The starting design was an 84-residue minibinder that lay with its third helix against a DUF1877 domain-containing protein from Paenibacillaceae. Every structure and binding effect described here was predicted by computation, not measured.

Target sequence: MAMRGYYFAMDDNLVQQIAAGDIALKSLKIDDYPGLDIDRSWEAIHYLLCGDISDGEPPLGYVVPLTSDKGIDFGSFGAFSLRAEQVAEALQAMSELDEAQLRLRYDFPAMVKDEVYPLVPDTISDEDEDEFFAYLLQNFNEIRRFYSQTLAEGKGLIFYIF

Starting design: MTEAEREEEFTRDINDLLDAADAAAEEPDPNEALRRVRESFERVKAKMEASPDYDLDMIETIYDVKHYIRQKALYVARQQAAAQ

In silico complex, binder last:
């Protein structure tokens, strides 16, 4: 039942063609592309950066892209694309946030109240607060590294939930 | 109630939530889809909380299903917006 977030990096022109519908994403072997699995952290990281579970404002909304505009027909919930330029914008914004600044954004009681995935209000206690932050921070750092590598190669990326 | 009977009832409740997910995926109005899902979820959660056999692992399971359904409803909303 776990829903995991995945990124994979592709040449920027290919990302554009997929977003335009010129190439079907399901026709590609996505395992052949550089990828990142951020486990179940995707919704909580979006909430941490943007204050809501979806439709976060760019550039921080590009870190875990969960927008209401048309996605790509792929998987159970669609996929989201970022062009190389959007990756660069997101990376710059992430580079301005160190651990202390992320901690200041972190509102664990609000996340529990808003039922942010993967938190379960009935089983969560105050003792989980520091551990959950460490979990989000670890995955945030993985995303920053992945975006840095992606940009250095002039690539865009695709994100989806499976 | 026996252990087998509890498992059957839990399975029915989970199937009801999954049926709500399937209905939400086909519902053109995202507000109606989310409302039907929320109603089903709250009914099942209240039933489990009132049970003498209440188990936090069962609650974790229905939250997983609820989140799956929420993502389906958001997906439907995106498809609907794109069609306009």
């Amino acid at each position: 039942m776990a829903m995991r977030g995945y990124y994979f990096a592709m040449d920027d022109n290919l990302v554009q063609q997929i977003a335009a519908g010129d190439i079907a994403l399901k026709s590609l072997k996505i395992d052949d592309y550089p990828g990142l699995d951020i486990d179940r952290s995707w919704e909580a990281i979006h909430y941490l950066l943007c204050g809501d579970i979806s439709d976060g404002e760019p550039p921080l909304g590009y870190v875990v892209p969960l927008t209401s505009d048309k996605g790509i027909d792929f998987g159970s919930f669609g996929a989201f694309s970022l062009r190389a330029e959007q990756v660069a914008e997101a990376l710059q914004a992430m580079s301005e946030l160190d651990e202390a600044q992320l901690r200041l954004r972190y509102d664990f009681p609000a996340m529990v109240k808003d039922e942010v995935y993967p938190l379960v209000p009935d089983t969560i206690s105050d003792e989980d607060e520091d551990e959950f932050f460490a979990y989000l921070l670890q995955n945030f750092n993985e995303i920053r590294r992945f975006y840095s590598q992606t940009l250095a190669e002039g690539k865009g990326l695709i994100f989806y939930i499976f | 109630m026996t252990e087998a009977e509890r498992e059957e009832e839990f399975t029915r409740d989970i199937n009801d939530l999954l049926d709500a997910a399937d209905a939400a995926a086909e519902e053109p109005d995202p507000n109606e889809a989310l409302r039907r899902v929320r109603e089903s979820f709250e009914r099942v959660k209240a039933k489990m909380e009132a049970s003498p056999d209440y188990d936090l692992d069962m609650i974790e399971t229905i939250y997983d299903v609820k989140h799956y359904i929420r993502q389906k409803a958001l997906y439907v909303a995106r498809q609907q917006a794109a069609a306009q």

Near the beginning of that helix, the binder's Tyr63 rested on a target loop at Val120 and Pro121. Midway, its Lys66 and Arg70 formed salt bridges with the target's Glu115 and Glu43, while its Gln71 met a hydrophobic patch of target Met3, Trp42 and Phe77. The binder's Tyr68, Lys72, Tyr75 and Arg78 gathered around the same Phe77.

The first variant changed binder Asp64 to Asn, and predicted binding stayed about level. The aspartate had rested against target Met1, whereas the neutral amide only grazed Met1 and Tyr117. The charge seemed dispensable, and the starting sequence remained the working design.

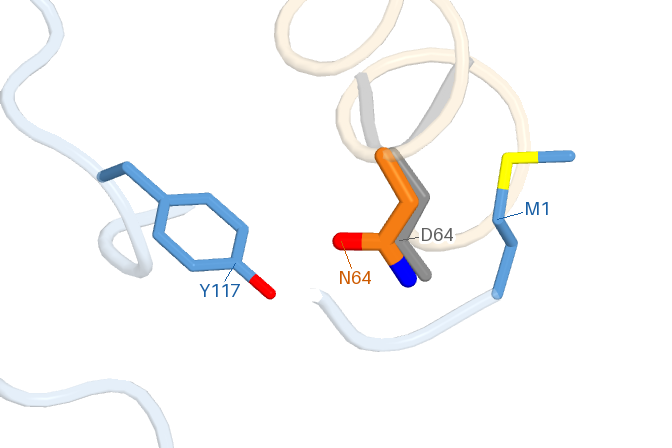
Asp64 to Asn near target Met1 and Tyr117, with the old side chain gray, the new one orange and target residues blue. Dashes in these pictures mark polar contacts in a single prediction; the text follows the consensus of the predictions, so the two can differ.

Changing binder Ala81 to Val made little difference to the modelled interface. Neither side chain, near the end of the third helix, held a lasting contact with the target, and alanine stayed.

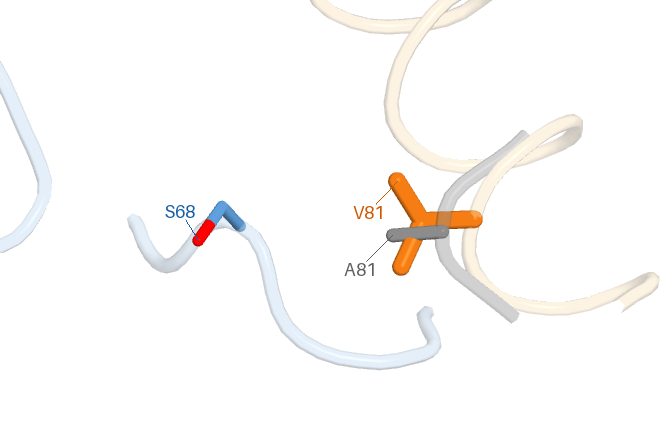
Ala81 to Val, with target Ser68.

The next variant combined binder Tyr63 to Phe with His67 to Gln, and the modelled interface improved. Without the hydroxyl, residue 63 lost its hydrogen bond to target Asp122 but lay along the loop from Tyr117 through Pro121. Gln67 kept the histidine's contact with target Tyr117, reached Met3 and Trp42, and hydrogen-bonded to Glu43. Either replacement could have been responsible, and both entered the working design.

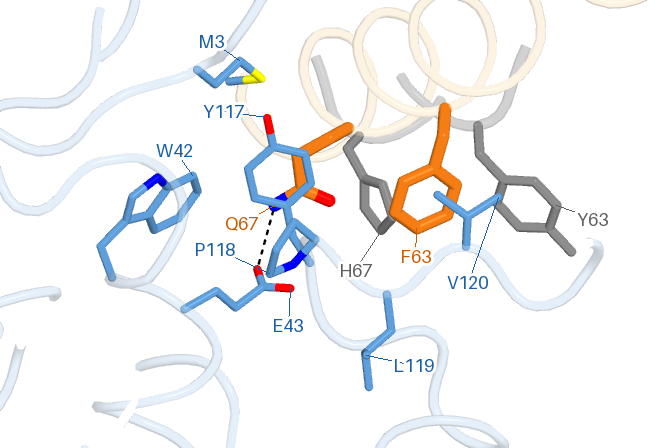
Tyr63 to Phe and His67 to Gln, with target Met3, Trp42, Glu43 and Tyr117 through Val120.

Binder Gln71 to Leu was predicted to boost binding and was carried forward. Leucine met the same target residues as glutamine, namely Met3, Trp42 and Phe77. A compact side chain with no amide to bury plausibly suited this nonpolar patch better.

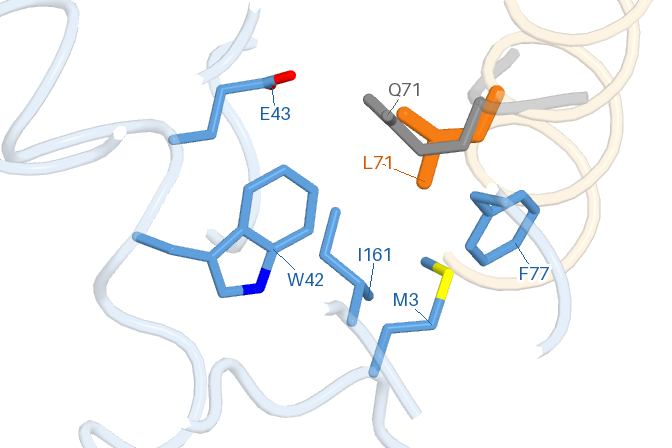
Gln71 to Leu, with target Met3, Trp42, Glu43, Phe77 and Ile161.

With binder Gln79 to Val, computed binding hardly moved. The glutamine had only brushed target Lys70 and valine found no regular partner, so little seemed at stake. Glutamine was retained.

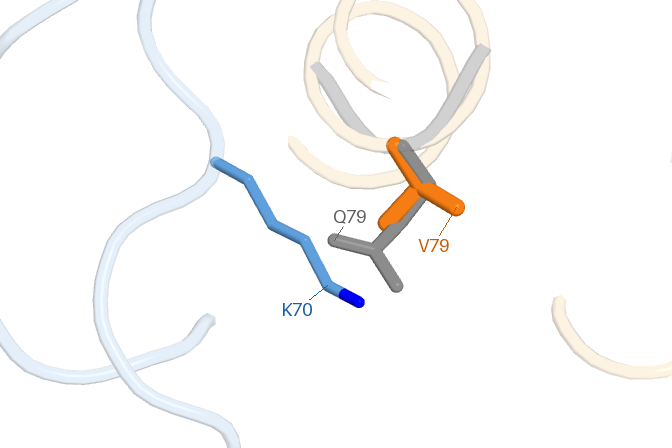
Gln79 to Val, with target Lys70.

Binder Phe63 to Glu was predicted to diminish binding and was dropped. The ring had covered target Glu115, Leu119, Val120 and Pro121. Glutamate kept only the packing against Val120 and brought a negative charge close to Glu115, so lost surface and repulsion probably both contributed.

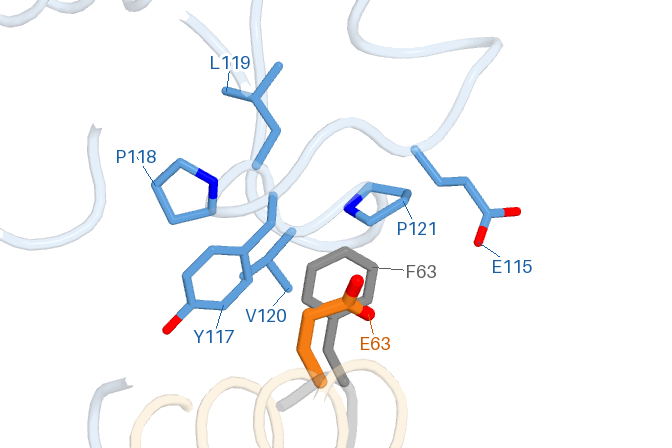
Phe63 to Glu, with target Glu115 and Tyr117 through Pro121.

Changing binder Leu71 to His left the modelled interface about as good, and leucine stayed. Histidine preserved the contacts with target Met3, Trp42 and Phe77 and added a hydrogen bond to Glu43. The site apparently accepted some polarity, provided the side chain fitted the patch and found a bonding partner.

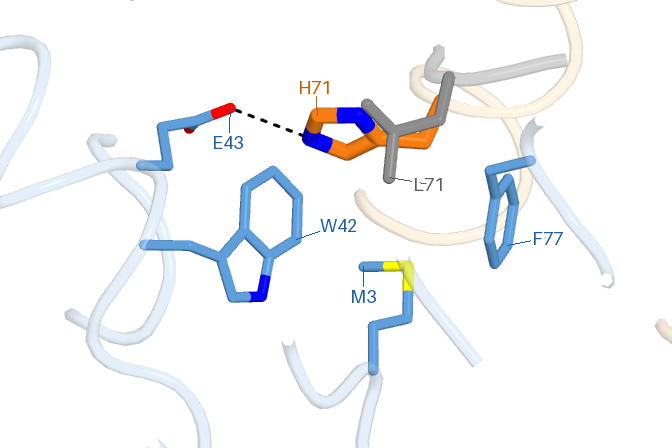
Leu71 to His, with target Met3, Trp42, Glu43 and Phe77.

With binder Leu71 to Tyr, the modelled interface deteriorated. Tyrosine also hydrogen-bonded to target Glu43 and kept Trp42 and Phe77, but it left Met3 and reached Ile161. The longer ring may have been too large to seat as leucine and histidine did. It was not adopted.

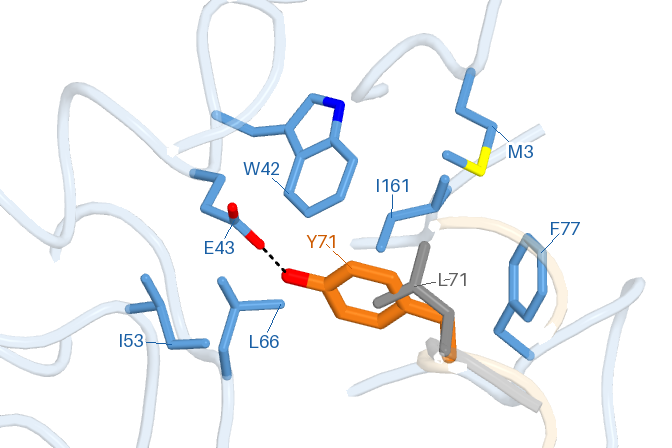
Leu71 to Tyr among target residues including Met3, Trp42, Glu43, Phe77 and Ile161.

A variant pairing binder Phe63 to Trp with Arg70 to Val was predicted to diminish binding, and neither replacement was kept. Tryptophan stayed on the target loop but gave up Leu119. Valine touched target Ile53 and could not replace the arginine's salt bridge to Glu43. Elsewhere, binder Tyr68 and Leu71 came away from target Met3. This variant alone could not divide the cost between its replacements.

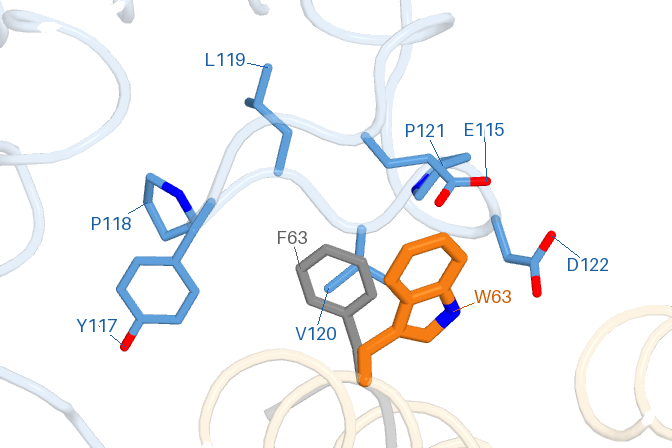
Phe63 to Trp from the paired variant, with target Glu115 and Tyr117 through Asp122.

The modelled interface deteriorated on changing binder Phe63 to Val. Valine touched target Tyr117, Pro118 and Val120 but lost the ring's contacts with Glu115, Leu119 and Pro121. Hydrophobicity alone seemed insufficient without the breadth of an aromatic ring, and phenylalanine remained.

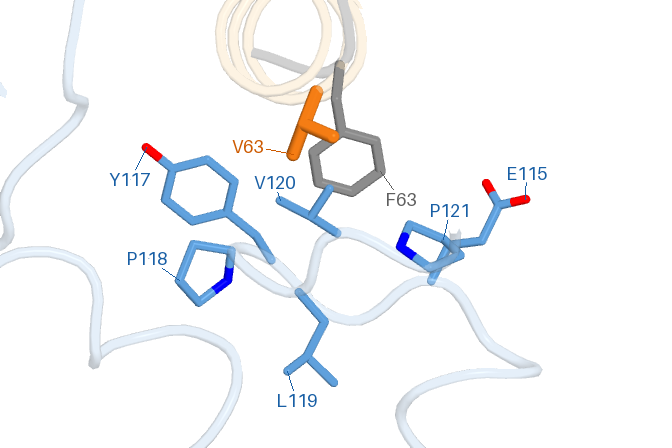
Phe63 to Val, with target Glu115 and Tyr117 through Pro121.

Binder Leu56 to Ser and Arg78 to Glu, made together, diminished predicted binding and were set aside. Serine lost a glancing contact with target Thr123. The arginine had lain against target Ser68 and Phe80 and donated a hydrogen bond to the Phe77 backbone, whereas glutamate merely skimmed Ser68. More contact disappeared at position 78, although neither replacement was tested alone.

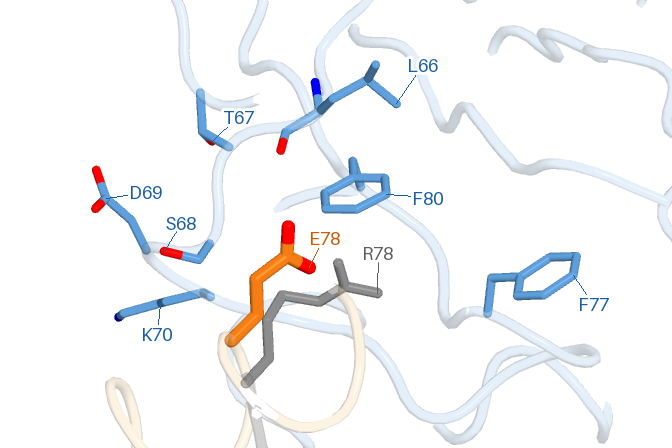
Arg78 to Glu, with target Leu66 through Lys70, Phe77 and Phe80.

Binder Glu3 to Arg had no appreciable effect on predicted binding and was not taken up. This charge reversal lay in the first helix, where neither side chain engaged the target.

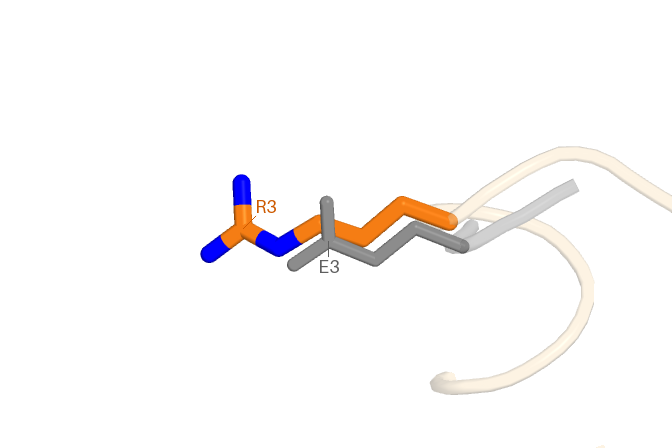
Glu3 to Arg, with no target residue near enough to draw.

On changing binder Leu74 to Lys, the modelled interface improved. Although on the contacting helix, leucine had had no consistent target partner. Lysine hydrogen-bonded to target Ser54 and formed a salt bridge with Asp55, so its length and positive charge appeared to draw another loop into the interface. It joined the working design.

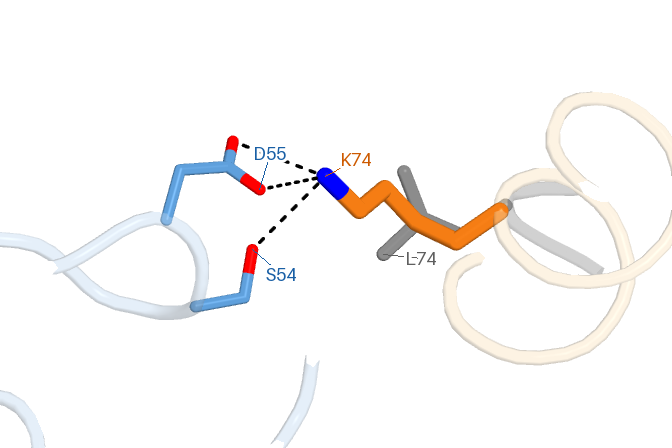
Leu74 to Lys, with target Ser54 and Asp55.

Binder Asp64 to Ser together with Tyr75 to Glu was predicted to diminish binding, and both were discarded. Serine still touched target Met1. The tyrosine had covered target Phe77 and Gly78, while glutamate lost Gly78 and sat near the like charge of Asp73. Binder Lys74 also lost its salt bridge. Repulsion at position 75 was a plausible cause, but the pairing left that open.

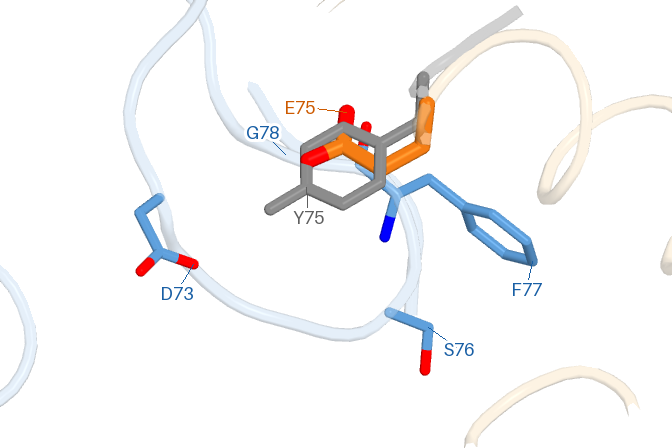
Tyr75 to Glu, with target Asp73, Ser76, Phe77 and Gly78.

With binder Tyr68 to His, the modelled interface deteriorated, so tyrosine stayed. The smaller ring held target Met3 and Phe77 but no longer reached Met1 or Ser76, and the salt bridge from binder Lys74 was again absent. The position seemed to need tyrosine's span between the target's amino terminus and its Phe77 loop.

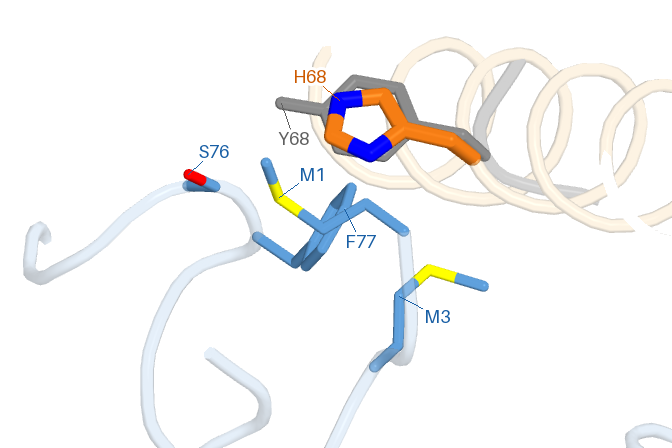
Tyr68 to His, with target Met1, Met3, Ser76 and Phe77.

Binder Phe63 to Trp, this time alone, left predicted binding essentially unchanged, and phenylalanine was kept. Tryptophan traded target Tyr117 and Leu119 for packing and a hydrogen bond with Asp122. This tolerance pointed to Arg70 to Val as the likelier liability in the earlier pair, though the working design had since changed. The salt bridge from binder Lys74 vanished here too, so its loss did not always bring a net penalty.

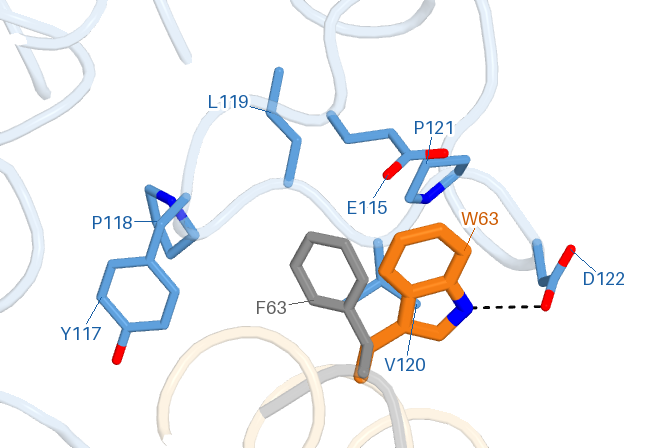
Phe63 to Trp, with target Glu115 and Tyr117 through Asp122.

Binder Glu60 to Met was predicted to diminish binding and was not retained. Glutamate had rested on target Val120, while methionine only grazed Val120 and Thr123. Binder Tyr68 also lost target Ser76, and binder Lys74 its salt bridge. These shifts did not clearly explain the result.

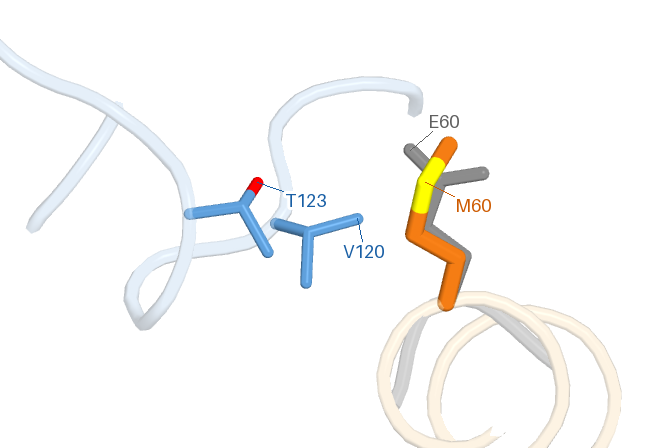
Glu60 to Met, with target Val120 and Thr123.

Binder Phe63 to Glu was tried again, now alongside Lys74, and the modelled interface deteriorated sharply. The ring's spread over target Glu115, Tyr117, Leu119, Val120 and Pro121 shrank to packing on Val120, with the new carboxylate close to that of Glu115. Lost coverage and repulsion were again the likely causes, and the replacement was rejected.

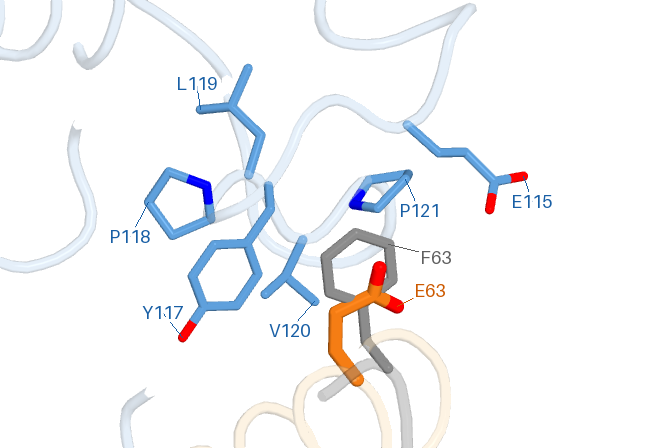
Phe63 to Glu, with target Glu115 and Tyr117 through Pro121.

The best design overall carried Tyr63 to Phe, His67 to Gln, Gln71 to Leu and Leu74 to Lys. Its interface was modelled with confidence, and its predicted binding was far better than that of the starting design.

Final design: MTEAEREEEFTRDINDLLDAADAAAEEPDPNEALRRVRESFERVKAKMEASPDYDLDMIETIFDVKQYIRLKAKYVARQQAAAQ

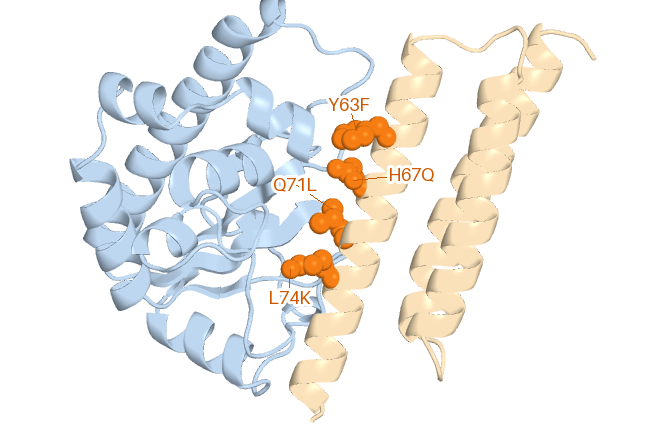
The final complex, with the target pale blue, the binder pale orange and side chains that differ from the start as orange spheres.

Taken together, the predictions favored a helix presenting well-sized rings and nonpolar side chains, bordered by positive charges. Binder position 63 called for a broad aromatic, Phe or Trp, over the target loop around Val120. Position 71 did best with Leu or His against target Met3, Trp42 and Phe77, and position 68 with the reach of Tyr. In the best design, binder Gln67 hydrogen-bonded to the target's Glu115 backbone, while binder Tyr75 and Arg78 held the Phe77 loop, though their separate contributions were not isolated. Along the border, binder Lys66, Arg70 and Lys74 paired with target Glu115, Glu43 and Asp55, respectively.

The predictions disfavored Glu at binder position 63 most strongly, and also Val at 63, His at 68, Tyr at 71 and Met at 60. With less certainty, because the evidence came from paired replacements, they argued against removing Arg70 or placing acidic side chains at 75 and 78.